The target is a carrier domain-containing protein from Kibdelosporangium phytohabitans.

Target sequence: MTETLDKRVVTETVAATARMICAEQPDVPEPNSVADLDSFSMVQIILELENIYHVRLLESLEEFDGAEFSELADIIVESAARNQNMG

Starting nanobody, numbered sequentially like the target: QVQLVESGGGLVQAGGSLRLSCAASGITFILQMMGWYRQAPGKERELVAGIRLSDGSTYYADSVKGRFTISRDNAKNTVYLQMNSLKPEDTAVYYCAAFGKPRKFRRYWGQGTQVTVSS

Predicted complex (target, then binder):
Amino acid sequence: MTETLDKRVVTETVAATARMICAEQPDVPEPNSVADLDSFSMVQIILELENIYHVRLLESLEEFDGAEFSELADIIVESAARNQNMG
Amino acid sequence: QVQLVESGGGLVQAGGSLRLSCAASGITFILQMMGWYRQAPGKERELVAGIRLSDGSTYYADSVKGRFTISRDNAKNTVYLQMNSLKPEDTAVYYCAAFGKPRKFRRYWGQGTQVTVSS
Repeated sequence: MTETLDKRVVTETVAATARMICAEQPDVPEPNSVADLDSFSMVQIILELENIYHVRLLESLEEFDGAEFSELADIIVESAARNQNMG
Repeated sequence: QVQLVESGGGLVQAGGSLRLSCAASGITFILQMMGWYRQAPGKERELVAGIRLSDGSTYYADSVKGRFTISRDNAKNTVYLQMNSLKPEDTAVYYCAAFGKPRKFRRYWGQGTQVTVSS
């Protein structure tokens, strides 16, 4: 059966992943939003989120210009729903 | 406008080494990261290594850790991929990629260079 991801839970996971990845890097401050991240941090965060949610995100994000973790979560929810409905 | 020019691909025997280079030109001050993707026949493209241009922090895919080393020469706006202990599974087209402002995920691509590892 198709399971729909909860956007609020996904947003919290995005934020937690961003904090975890940035904490492992020298001189990278704790992020509060997508706007606080450079491309290197974002790529690492996206790759970890791909692993968590079993989706392909990096290719679909070239046009992404959002500032909030919740906006990134929307893309994850949409991508996961698309994968479950492929057929 | 950013242009990426790759070099260094070729044919090598298993266990051998190659060094890829990628020089960036144009409005390079917007770039935050450079890296290397590869795409083997019938496979999806994967990011294998990346480097933050400001401080040299690196990323490696698990499949290449300990064998591949990414480095930079900021004076030349160039990154290198040293590939050691090559295996036939490393056979792929390798693409230089760069990421930067204002869209952090907008990628600039090189032309691709073939790496072929024979057994």

All structures and effects described here come from computational predictions of the binding interface, not from measurements.

What does K104I/F105M do in the binder's CDR3? K104 rests against the target's L37, D38 and S39, and F105 against M42, I46, L58, L61 and F64. Predicted binding is stronger, and this design becomes the template, the running best on which trials build. I104 meets target L37 and M42 and keeps a backbone hydrogen bond to S39, while M105 touches M42, I46 and L61. Isoleucine plausibly suits these nonpolar neighbors better than lysine, though either change could be responsible.

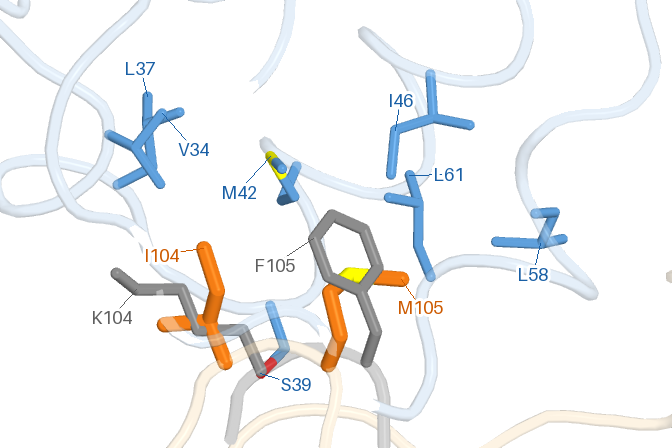
K104I/F105M near target L37, S39, M42, I46 and L61, with old side chains gray, new ones orange and target residues blue. In every panel, a dashed line is a polar contact in that particular model; only those that persist from model to model count as bonds in the text.

How does D55Q/Y59T fare in CDR2? D55 grazes the target's P26, and Y59 lies against its F40 and L47. The result is a large predicted loss, with no reliable pose. Threonine may be too short to replace the ring, but that is tentative.

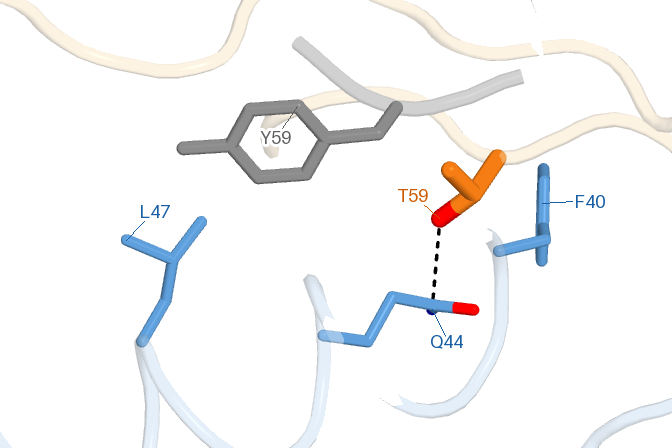
Y59T beside target F40, Q44 and L47.

What follows from Y59F/F99I? Y59 touches target F40 and L47, while F99, in CDR3, touches S39 and V43. The pair is predicted to weaken binding greatly. The binder sits differently, with F59 on target L58 and E59, and I99 on F40, Q44 and L47. Losing a hydroxyl or a ring may destabilize the earlier arrangement.

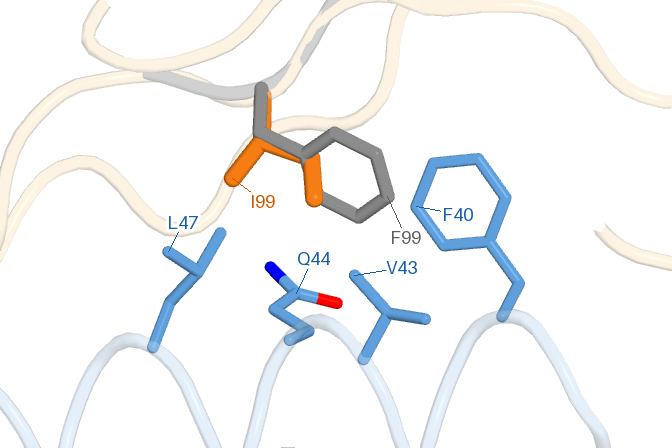
F99I near target F40, V43, Q44 and L47, with the old binder overlaid on the new pose.

What happens with R52M/R107D? In CDR2, R52 hydrogen-bonds to the target's Q25 and S41, forms a salt bridge with D38 and leans on F40. In CDR3, R107 touches target E62 and hydrogen-bonds to the backbone of L58. Predicted binding is far weaker, and the placement is uncertain. Methionine cannot supply arginine's polar bonds, and aspartate may be repelled by this acidic surface.

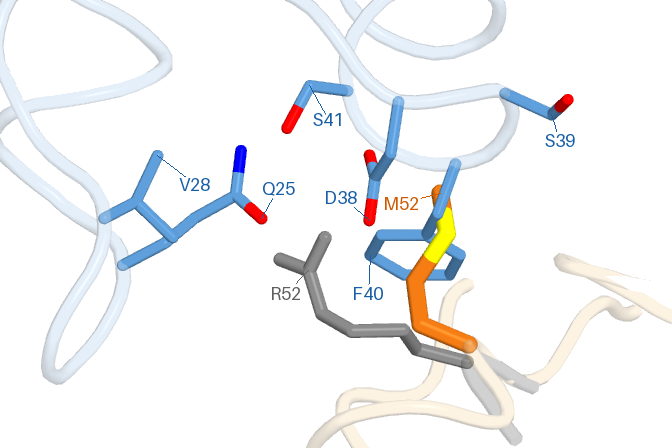
R52M near target Q25, D38, F40 and S41, overlaid on the template's pose.

What is the effect of M33F/Y59R? M33, in CDR1, nestles against target S39, F40 and V43, and Y59 covers F40 and L47. These changes are predicted to diminish binding sharply, leaving no trustworthy pose. A rigid ring may crowd the space methionine fills, or arginine's charge may suit the nonpolar patch poorly.

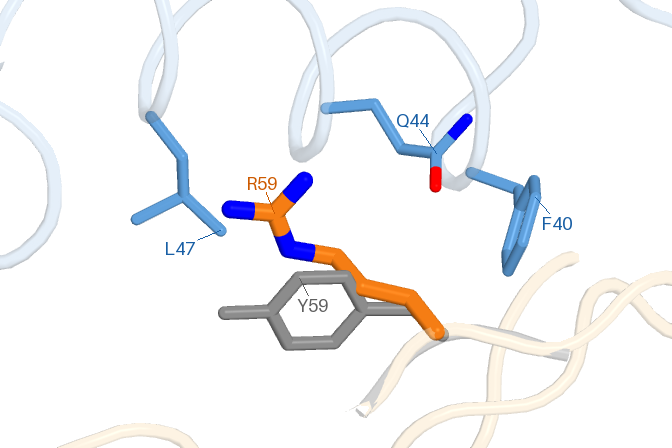
Y59R beside target F40, Q44 and L47, overlaid on the template's pose.

Where does I51V/Y59N lead in CDR2? I51 only brushes the target's F40, whereas Y59 contacts both F40 and L47. A large predicted loss follows. V51 remains peripheral, and N59 touches F40 but not L47. Asparagine's shorter reach may leave this patch poorly covered.

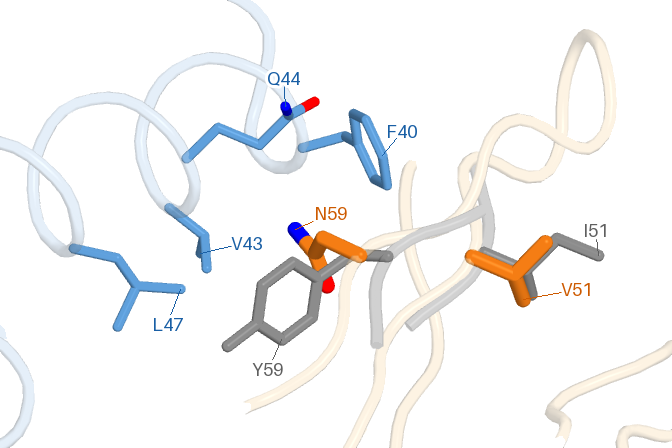
I51V/Y59N near target F40, V43, Q44 and L47.

How does the interface respond to M33Y/R107N? M33 sits on target S39, F40 and V43, and R107 engages E62 and the L58 backbone. Predicted binding is much weaker, with no dependable pose. A ring at binder position 33 may again be too bulky, and asparagine lacks arginine's length and charge.

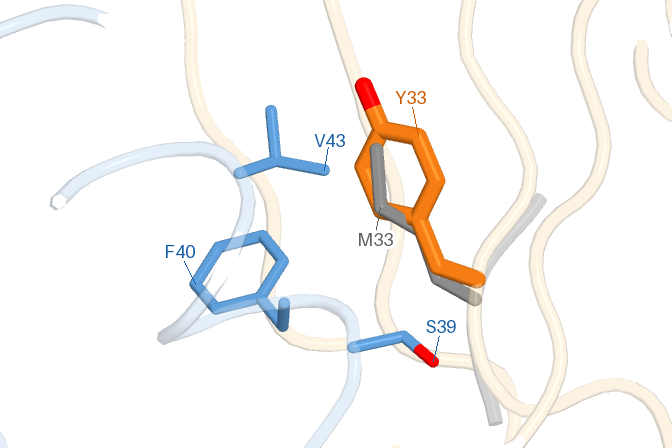
M33Y beside target S39, F40 and V43.

What comes of M105L/R107W in CDR3? M105 lies against target M42, I46 and L61, while R107 reaches L58 and E62. The pair is predicted to weaken binding severely, and the binder cannot be placed with confidence. Branched leucine may fit less well than methionine, and tryptophan removes a positive charge near the target's glutamates.

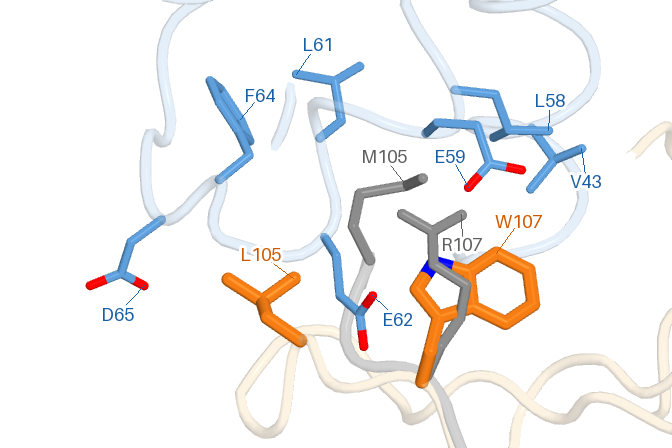
M105L/R107W near target L58, E59, L61 and E62, overlaid on the template's pose.

What does Y59Q/F99Y bring? Y59 contacts target F40 and L47, and F99 contacts S39 and V43. Together the changes are predicted to boost binding, and this design becomes the template. Q59 touches target F40 and Q44, while Y99 keeps the same neighbors. The binder's own L47 trades target L58 for target L47, and its R103 gains contact with E63 and a salt bridge to D65, although R107 loses its hydrogen bond to L58. Glutamine's long polar side chain may suit target Q44, but the gain could equally come from Y99 or the shifted contacts.

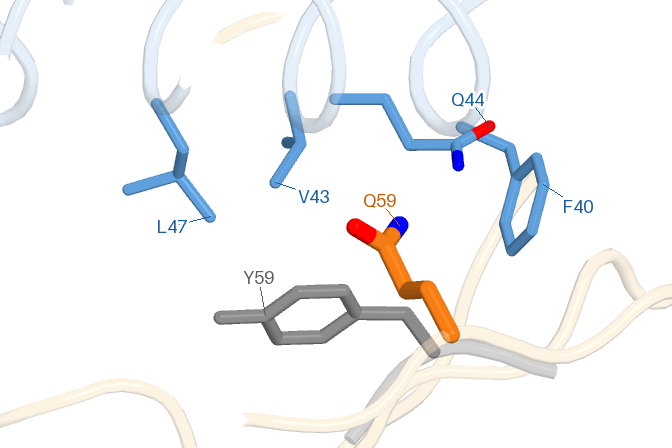
Y59Q beside target F40, V43, Q44 and L47.

How does Q59Y/I104R compare? Q59 touches target F40 and Q44, while I104 rests on D38, S39 and M42, with a backbone hydrogen bond to S39. Predicted binding is weaker. Y59 returns to target F40 and L47, and R104 relocates, bonding to the F64 backbone and forming a salt bridge with D65. Binder G100 and P102 take over its former contacts. The new charge pair apparently does not offset the loop rearrangement, the loss of Q59, or both.

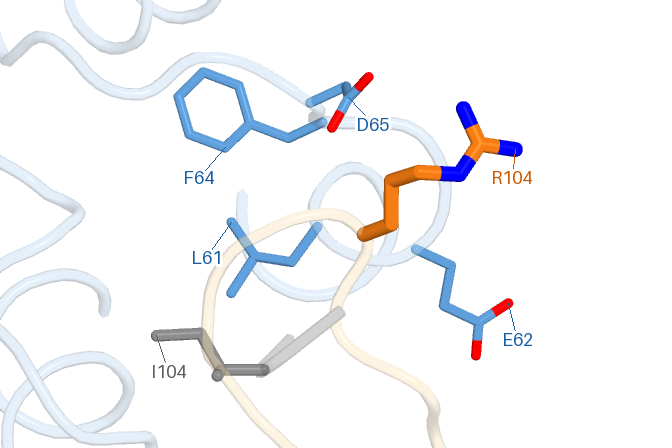
I104R near target L61, E62, F64 and D65, with the old binder overlaid on the new pose.

What happens under T58W/I104T? T58, in CDR2, scarcely touches target F40, while I104 contacts D38, S39 and M42. The predicted loss is large, and the pose is unresolved. Threonine offers less nonpolar surface to target M42, and tryptophan may be hard to accommodate at the interface's edge.

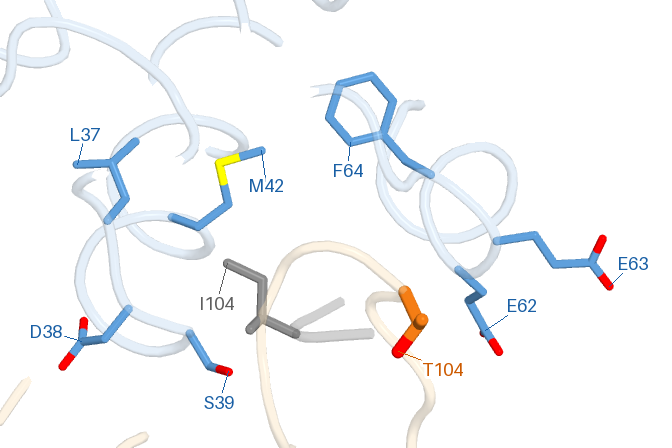
I104T near target D38, S39 and M42, overlaid on the template's pose.

What does Y99W/I104F do in CDR3? Y99 lies on target S39 and V43, and I104 on D38, S39 and M42. The changes are predicted to diminish binding greatly. W99 keeps the same partners, but F104 finds no stable contact, and binder R103 loses target E63 and D65. The extra bulk probably displaces part of the loop.

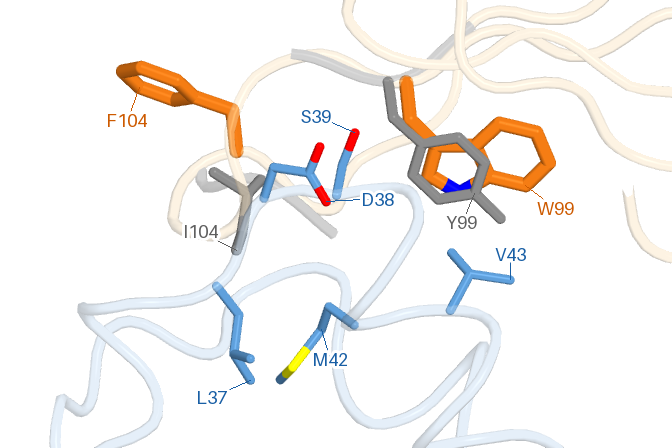
Y99W/I104F near target D38, S39, M42 and V43.

What results from G100L/M105S, also in CDR3? G100 skims target S39, and M105 now touches M42, V43 and L61. Predicted binding is far weaker, with no convincing pose. Serine is probably too small and polar for this hydrophobic patch, and replacing glycine may restrict the loop's shape.

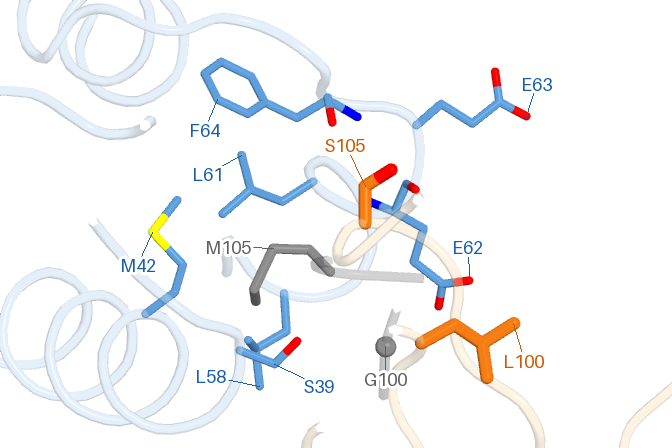
G100L/M105S near target S39, M42 and L61, overlaid on the template's pose.

How does Y99F/I104R turn out? Y99 touches target S39 and V43, while I104 meets D38, S39 and M42. There is a large predicted loss. F99 keeps only target V43, R104 again moves to F64 and D65, and binder M105 loses M42. The same relocation accompanies both losses involving I104R, suggesting that it is unfavorable, though the partner changes may contribute.

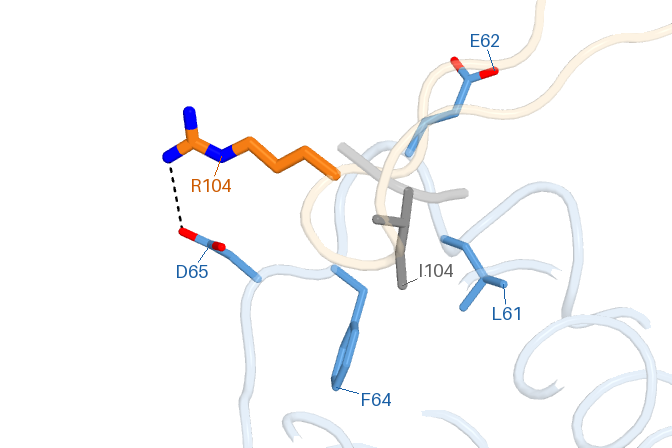
I104R near target L61, E62, F64 and D65, with the old binder overlaid on the new pose.

What is the outcome of T58I/R107K? T58 grazes target F40, while R107 now touches L58 and forms a salt bridge with E62. The pair is predicted to weaken binding substantially. I58 stays marginal, and K107 keeps the salt bridge but loses target L58, as binder R103 loses E63 and D65. Charge alone may not replace arginine's broad tip, although T58I could also matter.

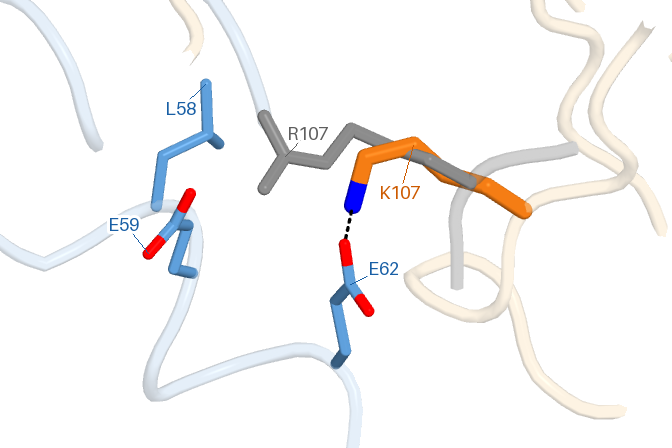
R107K beside target L58, E59 and E62.

What about S57V/R103K? S57, in CDR2, touches target F40, and R103, in CDR3, contacts E63 and forms a salt bridge with D65. Predicted binding is weaker. V57 still touches target F40 and K103 still touches E63, but the D65 bridge disappears, as does binder R52's hydrogen bond to S41. These missing polar bonds may explain the loss.

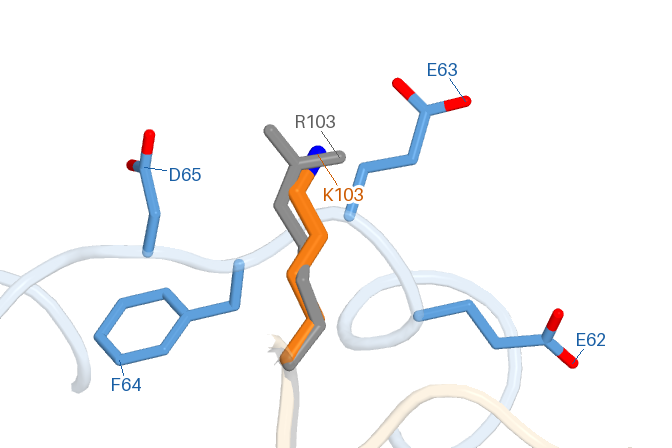
R103K beside target E62, E63, F64 and D65.

The best design overall carries K104I/F105M and Y59Q/F99Y. Its predicted binding is far stronger than that of the starting nanobody, and its interface is modelled with confidence.

Final sequence: QVQLVESGGGLVQAGGSLRLSCAASGITFILQMMGWYRQAPGKERELVAGIRLSDGSTQYADSVKGRFTISRDNAKNTVYLQMNSLKPEDTAVYYCAAYGKPRIMRRYWGQGTQVTVSS

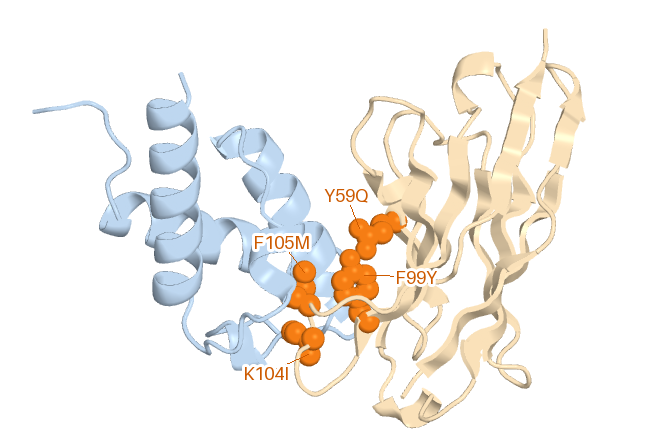
The final complex, with the target pale blue, the binder pale orange and side chains that differ from the start shown as orange spheres.

For this target, the predictions favor a binder that covers the helical surface around F40, M42 and V43 with moderately sized side chains. Binder M33 and Y99 share target S39 and V43, Q59 spans F40 and Q44, and the nonpolar I104 and M105 flank M42. Target S39 also takes hydrogen bonds from binder Q32 and the backbone of I104.

Around this core, the predictions favor arginines facing acidic residues: binder R52 with target D38, R103 with D65, and R107 with E62. The binder's framework residue E44, untested here, pairs with target R56.

Because every trial combines changes, the cautions for individual binder positions are inferences. The predictions argue against rings at 33 or 104, arginine or threonine at 104, short side chains at 59, serine at 105, and replacing those three arginines, even with lysine at 103 or 107.